The target is a DUF6950 domain-containing protein from Hyphomicrobiales.

Target sequence: MRIKGWERELRLVVEKHIALPSAYGISDCYIIADDAVEAVTGKRMFTGARGYRTAAGAAKKLRKRGFLTVADAFAARFAEIPAMMAQRGDIGVIHQPNGDVTGGVFTGLGFFTRDGDRAVFLPCTDVARAFRVD

Starting antibody Fv, numbered sequentially along each chain: VH: EVQLQQSGTVLARPGASVKMSCEASGYDFTGYSAHWVKQRPGQGLEWIGAINLDLGSTSYIQKFKGKAKLTAVTSTTSVYMELSSLTNEDSAVYYCTLIDKEDFEQYWGQGTLVTVSA VL: EIVLTQSPVTLSVTPGDSVSLSCRASRDVLKFLHWFQQTSHESPRLLIKYASELVSGIPSRFSGSGSGTDFTLSINSVETEDFGMYFCQQLLGSEVTFGGGTKLEIK

Computed backbone of the complex, before any changes:
């Protein structure tokens, strides 16, 4: 269930990541989604999934749990829903043309994620898979 | 239970635009997605597009991109569709429907008949 | 785009018969497949949601089954009020799609 005041907490997560550079373990597609989950529910998705500083370290954390992409991690934690039925605070993934799977969170300003060095708001219609955060 | 009331019959000329409305009775308007569906006489159901009432995002089938425009006003619990550049092919009944994001119950309006003739 | 193919196109039966209508999806829609009835000149009526969940107020002679790509709507002992059009709808994709419909008519 969502915690009291989660809307404000989610706004703070967005503001935090806008101010941060893209960096594995600090502000990346997993950390943005995990911070959003914590803002909405009061708890992080998985114990011990942070503490990496590189792409290889991030991938290793996923593989230890049997996941190939962040989408697998989200699906293991939350029920998948139709993307057009998402609400603020739900999380999802975009499938990039190069095959990359990029995680983020639905907000009133769009789907919040990282694109290169920037945090960005993408059209919610770009989201390939969505997951109900509760 | 949600009740949907759609605006009345439209008689329009080719090339014109029409804006039709769908007013919902209810209290958790943003807990729904709003969808519009076209049905020509004797034909099946054709989805036009949807507006997410929490996120404000819109989605359209390719055929209706640039043709249909969906908007919503939360304070009046109303959804609108504007169709532009009307042709005879646009003569149909247009349904609005609200789909509950949690349990996927679907509520349908009575339909709005649009007739396009010269 | 997820294409829904309904069969048969037309089904002619006598009241009291039991029938099954098929809907096949071009790819996995999980259980986000819904069934509608449309009798002449009225709005479609939701019968079944989530492939198999009977909507409140719908007679128990209606039932749904299936998952993934192959779905069935069953009507046990058709009544005269049941004749009309039946549509399936998928809600999983980025675009909602409807099947072409099955006409249930009196023999």
């Amino acid at each position: 269930m969502r915690i009291k005041g989660w809307e404000r907490e989610l706004r703070l997560v967005v503001e935090k990541h806008i101010a941060l550079p893209s960096a594995y373990g600090i502000s990346d597609c997993y950390i943005i989604a995990d911070d959003a989950v914590e803002a909405v529910t009061g708890k992080r998705m998985f114990t011990g999934a942070r503490g990496y500083r590189t792409a290889a370290g991030a991938a290793k954390k996923l593989r230890k749990r049997g996941f190939l992409t962040v989408a697998d991690a989200f699906a293991a934690r939350f029920a998948e829903i139709p993307a057009m039925m998402a609400q603020r605070g739900d999380i999802g993934v975009i499938h990039q043309p190069n095959g990359d799977v990029t995680g983020g969170v639905f907000t009133g300003l769009g789907f919040f994620t990282r694109d290169g060095d920037r945090a960005v708001f993408l059209p919610c219609t770009d989201v390939a898979r969505a997951f109900r955060v509760d | 239970e949600v009740q949907l009331q759609q605006s009345g019959t439209v008689l329009a000329r080719p090339g014109a635009s029409v804006k039709m409305s769908c007013e919902a009775s209810g209290y958790d308007f943003t807990g729904y997605s709003a969808h519009w569906v076209k049905q020509r006489p004797g034909q099946g159901l054709e989805w036009i597009g949807a507006i997410n009432l929490d996120l404000g995002s819109t989605s359209y089938i390719q055929k209706f991109k640039g043709k249909a425009k969906l908007t919503a006003v939360t304070s009046t619990t109303s959804v609108y569709m504007e169709l532009s550049s009307l042709t005879n092919e646009d003569s149909a009944v247009y349904y609005c429907t609200l789909i509950d994001k949690e349990d996927f119950e679907q509520y349908w309006g009575q339909g709005t008949l649009v007739t396009v003739s010269a | 785009e997820i294409v829904l193919t309904q069969s048969p196109v037309t089904l002619s039966v006598t009241p009291g018969d039991s029938v099954s209508l098929s809907c096949r999806a071009s790819r996995d829609v999980l259980k986000f497949l819904h069934w509608f009835q449309q009798t002449s000149h009225e709005s479609p009526r939701l019968l079944i949601k989530y492939a198999s969940e009977l909507v409140s107020g719908i007679p128990s002679r209606f039932s749904g089954s299936g998952s993934g790509t192959d779905f069935t709507l069953s009507i046990n002992s058709v009544e005269t009020e049941d004749f009309g059009m039946y549509f399936c709808q998928q809600l999983l994709g980025s675009e909602v799609t409807f099947g072409g419909g099955t006409k249930l008519e009196i023999k």

All structures and binding outcomes here are computed predictions, not measurements.

## Mutant 1: CDR-H3

We begin with VH K101W and F104L. VH K101 lies against target M85 and Q87, and VH F104 against target P82 and M85. The pair likely makes the antibody a far looser binder than the starting design, which remains the baseline. No reliable binding pose emerges. Tryptophan may be too bulky here, but the two mutations cannot be separated.

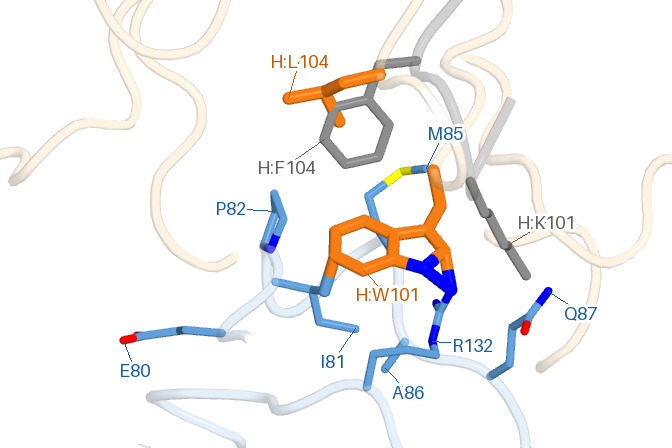
VH K101W and F104L near target P82, M85 and Q87, with old side chains gray, new ones orange and target residues blue. Here and below, any dashes link polar atoms that lie close in one sampled model; the text counts only contacts that most of the models share.

## Mutant 2: CDR-L3

VL L92G and S94N replace residues that only graze target P82 and M84, respectively. Against the baseline, the predicted advantage goes to the mutant, which becomes the new baseline.

VL N94 packs against target T125 and hydrogen-bonds to the backbone of T125 and V127. VL G92 makes no lasting contact, but VL G93 gains a backbone-to-backbone hydrogen bond with target M84, and VL L30 and F32 reach target E80 and I81. Glycine may let the loop settle while the amide anchors it.

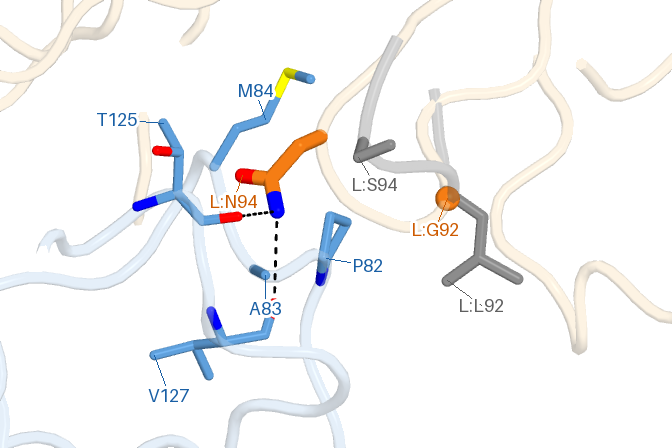
VL S94N and L92G near target P82, M84, T125 and V127.

## Mutant 3: CDR-H2 and CDR-L3

Next come VH D54N and VL G93D. VH D54 forms a salt bridge with target R88 and hydrogen-bonds to its backbone, while VL G93 bonds to the target M84 backbone. With both mutations, binding is expected to decrease, so the baseline stays.

VH N54 retains hydrogen bonding to target R88 and packs against Q87, but its neutral amide cannot form the salt bridge. VL D93 loses the backbone bond. Either loss could explain the decline.

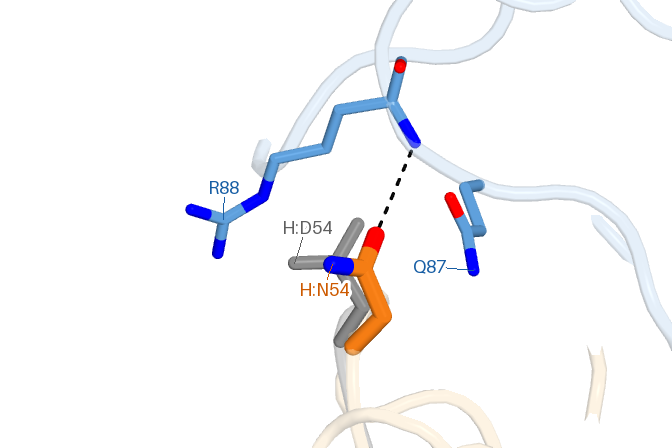
VH D54N beside target Q87 and R88.

## Mutant 4: Three loops

This mutant combines VH D54N and VL G93D with VH K101L. The lysine rests on target M85 and Q87, and its backbone hydrogen-bonds to target R132. The trio yields an antibody predicted to grip more firmly than the baseline, and all three mutations carry forward.

Only VH K101L distinguishes this from mutant 3, so it earns the credit. Leucine keeps the same contacts, while VH E102 gains a hydrogen bond to target Q87 and VH F104 reaches target I81. Leucine probably suits the nonpolar methionine and removes a positive charge near target R132.

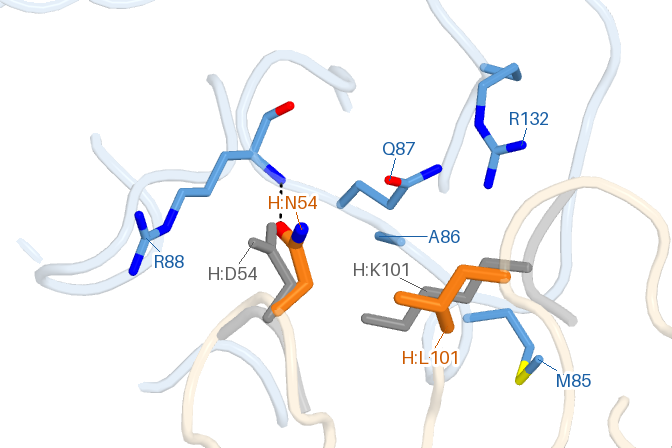
VH K101L and D54N near target M85, Q87, R88 and R132.

## Mutant 5: CDR-H3

VH L101P and F104V alter the leucine on target M85 and Q87 and the phenylalanine covering target I81, P82 and M85. They are expected to weaken binding greatly, and the baseline stands. The model finds no dependable pose. Proline restricts the backbone and valine covers less surface, so either could disrupt the loop's fit.

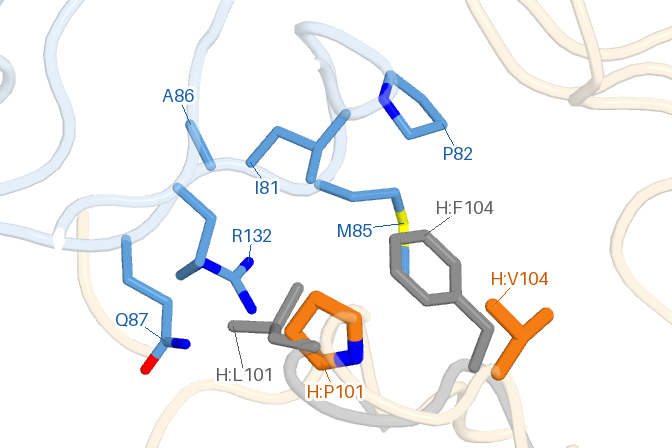
VH L101P and F104V, overlaid on the baseline pose, near target P82, M85 and R132.

## Mutant 6: CDR-H2 and CDR-H3

Now consider VH N52L and E102S. VH N52 hydrogen-bonds to the backbone of target M84 and A86. VH E102 bonds to target Q87 and forms a salt bridge with R132. The mutations likely make a much looser binder, and neither is kept.

VH L52 only packs against target M84, VH S102 just brushes target R132, and VH L55 loses target A86. Leucine's side chain cannot hydrogen-bond, so it plausibly leaves target backbone groups unsatisfied, though the lost salt bridge may also matter.

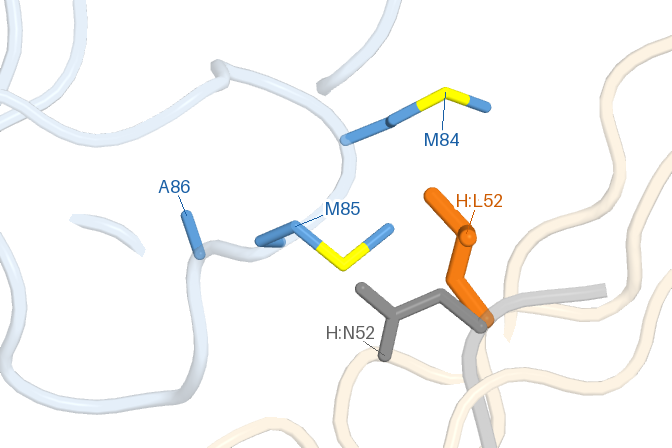
VH N52L beside target M84, M85 and A86.

## Mutant 7: Three loops

The mutations are VH L55V, VL L30F and VL N94M. VH L55 nestles among target A86, Q87, R88, F106 and C124. VL L30 touches target E80, and VL N94 bonds to the target backbone at T125 and V127. The predicted comparison is roughly a tie, leaving the baseline unchanged.

VH V55 loses target A86 and F106, and VL F30 has no stable contact. VL M94 trades hydrogen bonds for packing on target A83, M84 and T125, while VL Y50 and L91 gain contacts along target P82–M85. New packing may offset the losses.

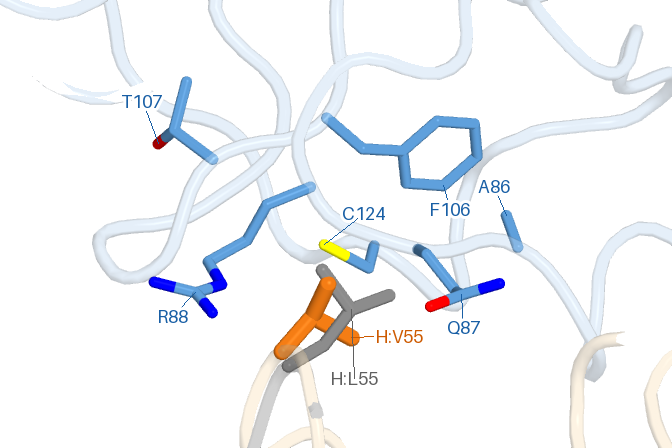
VH L55V near target A86, R88, F106 and C124.

## Mutant 8: CDR-H2 and CDR-H3

VH L55Y, E102T and F104I change the leucine beside target F106, the glutamate paired with target R132 and the ring on target P82. Binding is expected to fall far below the baseline, which we retain. No credible pose results. Tyrosine may overfill the leucine's site, although any of the three could be responsible.

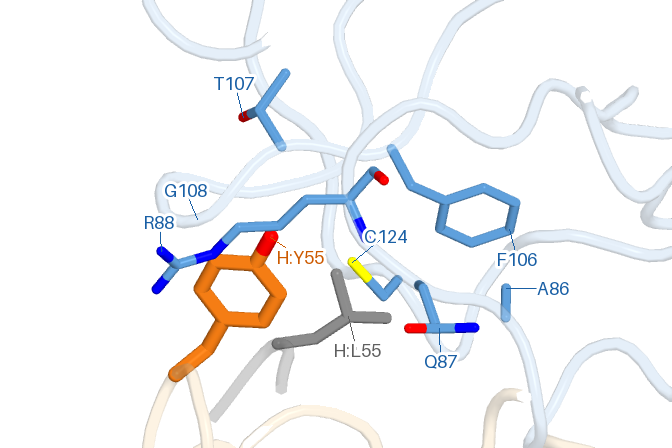
VH L55Y, overlaid on the baseline pose, near target A86, R88 and F106.

## Mutant 9: CDR-H2 and CDR-L1

Here we have VH A50M, VH L55R and VL F32M. VH A50 skims target M84, VH L55 packs between target R88 and F106, and VL F32 covers target E80, I81 and P82. The predicted grip is far less firm, so the baseline holds. With no trustworthy pose, we can only speculate: arginine puts positive charge near target R88, and the methionines could crowd one site and underfill another.

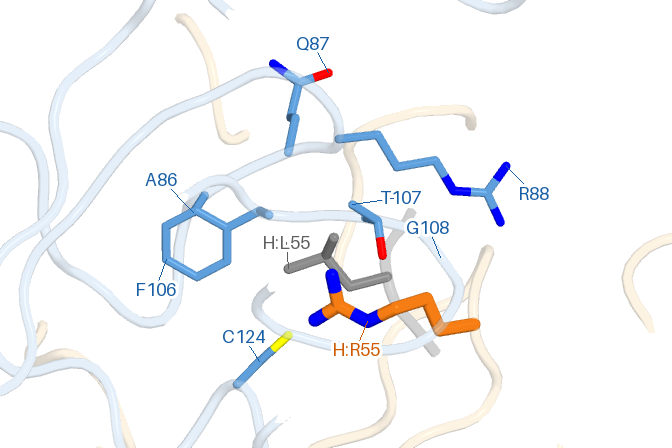
VH L55R, overlaid on the baseline pose, near target Q87, R88 and F106.

## Mutant 10: CDR-H1 and CDR-H3

VH G31E and E102K replace a glycine without steady target contact and the glutamate engaging target Q87 and R132. Together they are expected to improve binding, and both enter the baseline.

VH E31 hydrogen-bonds to target Q87, and VH K102 packs against it. VL Y50 gains target P82 and VL L91 gains target M84 and M85, while VH F104 loses target I81 and P82. The R132 salt bridge disappears, so it is apparently dispensable. The new hydrogen bond and light-chain packing may more than compensate.

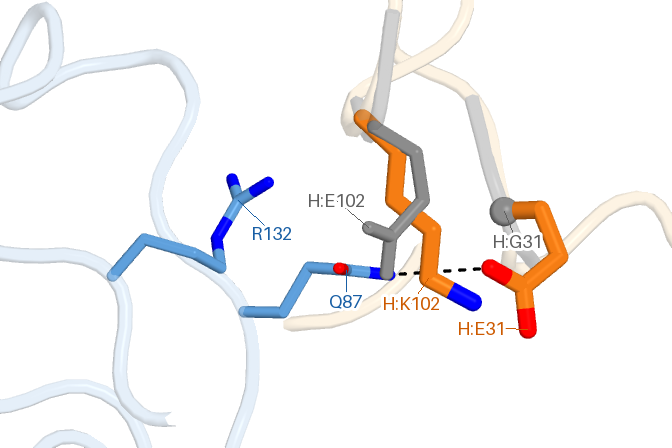
VH E102K and G31E near target Q87 and R132.

## Mutant 11: CDR-H2 and CDR-L3

Take VH N52R, VH S59G and VL N94E. Both asparagines bond to target backbone, and VH S59 lightly touches target M84 and T125. This combination likely binds far more loosely and is dropped.

VH R52 bonds to the backbone of target A83 and M84 but not A86. VL E94 keeps only its packing on target T125, which VH G59 grazes. As in mutant 6, VH L55 loses target A86, suggesting that the short amide at VH 52 helps position this loop.

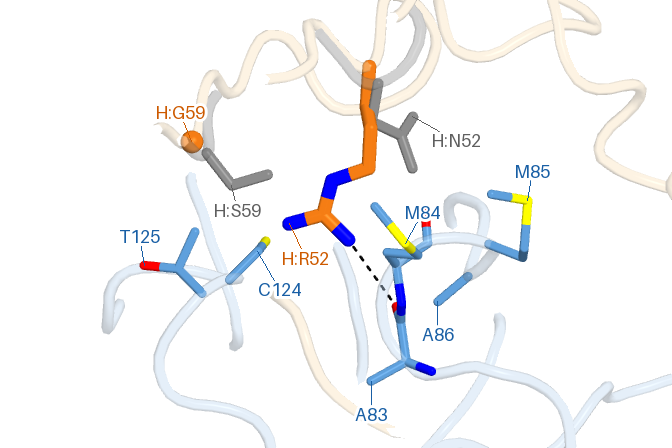
VH N52R and S59G near target A83, M84, A86 and T125.

## Mutant 12: CDR-H3 and CDR-L3

VH F104A and VL N94P remove a ring now packing only on target M85 and the amide bonded to target T125 and V127. Against the baseline, the prediction is about even, and the baseline stays.

Both new residues make only slight contact, VH W47 loses target M84, and VH K102 loses target Q87. The contacts do not explain the tie, but neither original side chain seems essential in this baseline.

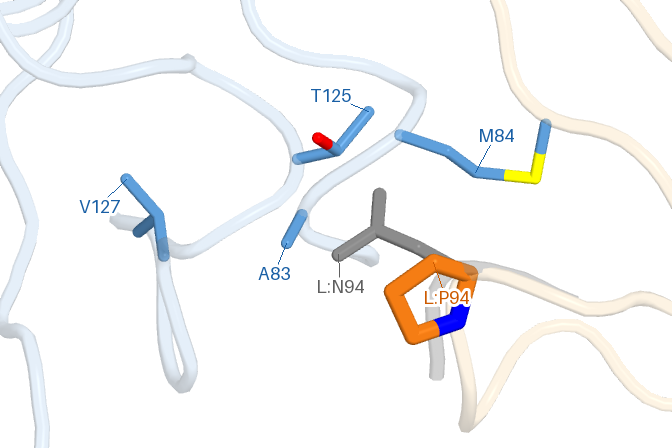
VL N94P near target M84, T125 and V127.

## Mutant 13: CDR-H2 and CDR-H3

VH S57G and L101V shorten a serine brushing target C124 and the leucine on target M85 and Q87. Binding is expected to decrease sharply, so neither is adopted.

VH G57 makes no lasting contact, while VH V101 keeps all of leucine's partners. VL Y50 loses target P82, which VH F104 regains, and VL L91 loses target M84. These shifts hardly explain so large a drop; valine's branching or glycine's flexibility may disturb a loop.

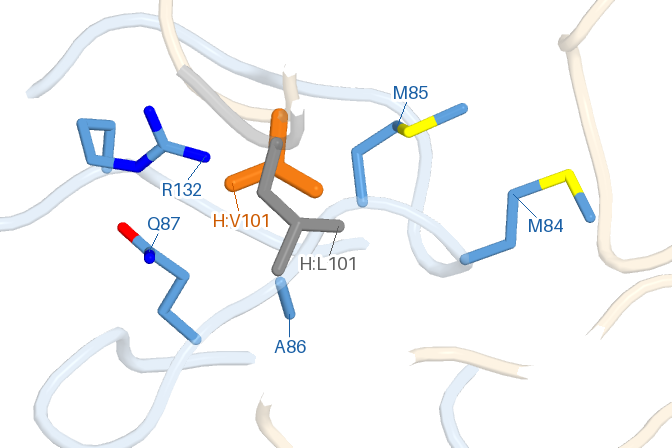
VH L101V near target M85, Q87 and R132.

## Mutant 14: CDR-H2 and CDR-H3

VH L55I and K102F change the leucine among target A86, R88 and F106 and the lysine on target Q87. They yield a much weaker predicted grip, and the baseline remains.

VH I55 loses only target A86. VH F102 leaves target Q87 and merely skims R132. Since mutant 7 tolerates valine at VH 55, an aromatic ring in polar surroundings is the likelier cause, though it is not isolated.

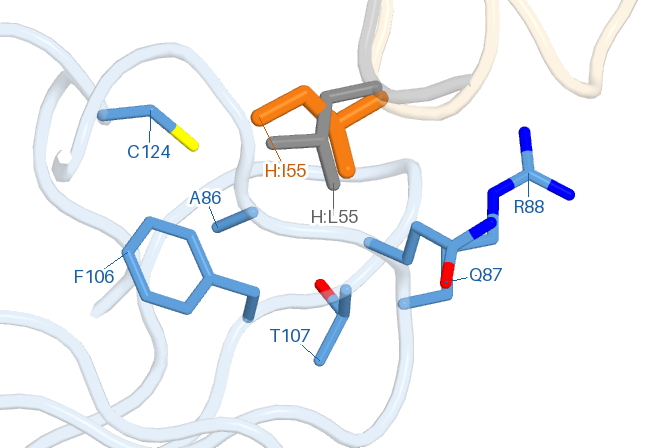
VH L55I near target A86, R88, F106 and C124.

## Mutant 15: CDR-H1 and CDR-H3

VH S33Y and L101Y place tyrosines where a serine grazes target M85 and the leucine packs against it. They are expected to weaken binding severely and are not kept.

VH Y33 packs against target M84 and M85, but VH Y101 shifts from M85 toward R132. VH H35 and W47 both lose target M84, and VH K102 loses target Q87. The rings probably displace the methionines from their existing partners.

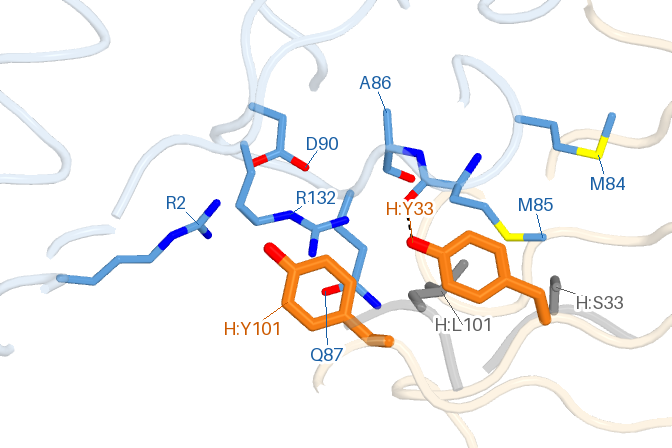
VH L101Y and S33Y near target M84, M85, Q87 and R132.

## Mutant 16: CDR-H2 and CDR-L1

VH N52D, VH L55F and VL F32W alter the amide bonded to target M84 and A86, the leucine against target F106 and the ring over target E80–P82. The result is likely a far looser binder, so the baseline is unchanged. No convincing pose appears. Aspartate cannot donate hydrogen bonds as asparagine does, and either larger ring may clash.

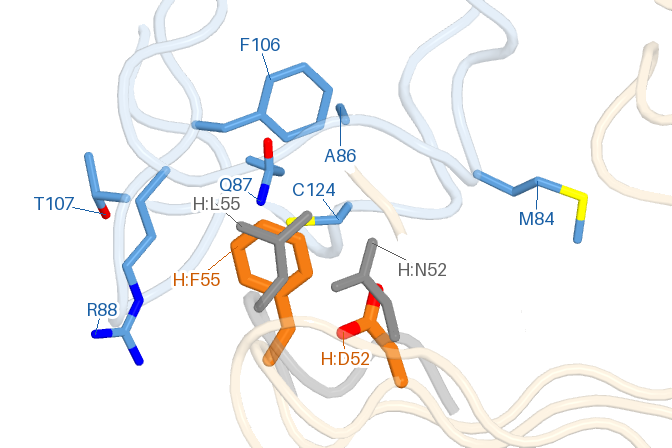
VH L55F and N52D near target M84, A86 and F106.

## What the predictions favor

The best design is mutant 10, predicted to bind far better than the start, with a confidently modeled interface. It carries VH G31E, D54N, K101L and E102K, plus VL L92G, G93D and S94N.

Final sequence: VH: EVQLQQSGTVLARPGASVKMSCEASGYDFTEYSAHWVKQRPGQGLEWIGAINLNLGSTSYIQKFKGKAKLTAVTSTTSVYMELSSLTNEDSAVYYCTLIDLKDFEQYWGQGTLVTVSA VL: EIVLTQSPVTLSVTPGDSVSLSCRASRDVLKFLHWFQQTSHESPRLLIKYASELVSGIPSRFSGSGSGTDFTLSINSVETEDFGMYFCQQLGDNEVTFGGGTKLEIK

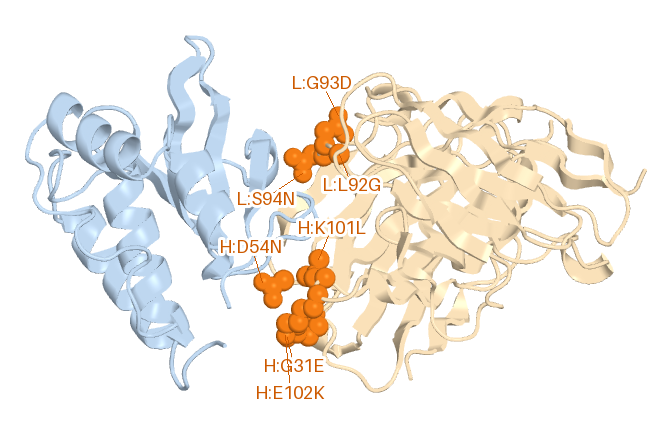
The final complex, with the target pale blue, the binder pale orange and side chains that differ from the start as orange spheres.

The predictions favor close, largely nonpolar packing around target P82, M84 and M85. VL F32, Y50 and L91 cover the proline, while VH H35, W47, I99 and L101 and VL L91 and V96 surround the methionines. Leucine over lysine at VH 101 is the only isolated gain.

They also favor asparagine at VH 52 for the target M84 and A86 backbone, and a medium aliphatic side chain at VH 55 beside target F106. Target Q87 accepts polar partners, VH E31 and K102. The salt bridges to target R88 and R132 appear optional, and VH 104 and VL 94 tolerate some substitutions.

Avoid replacing VH N52, putting aromatics or arginine at VH 55, and putting aromatics, proline or valine at VH 101. Every such mutant is predicted to bind far worse, although each also carries other mutations.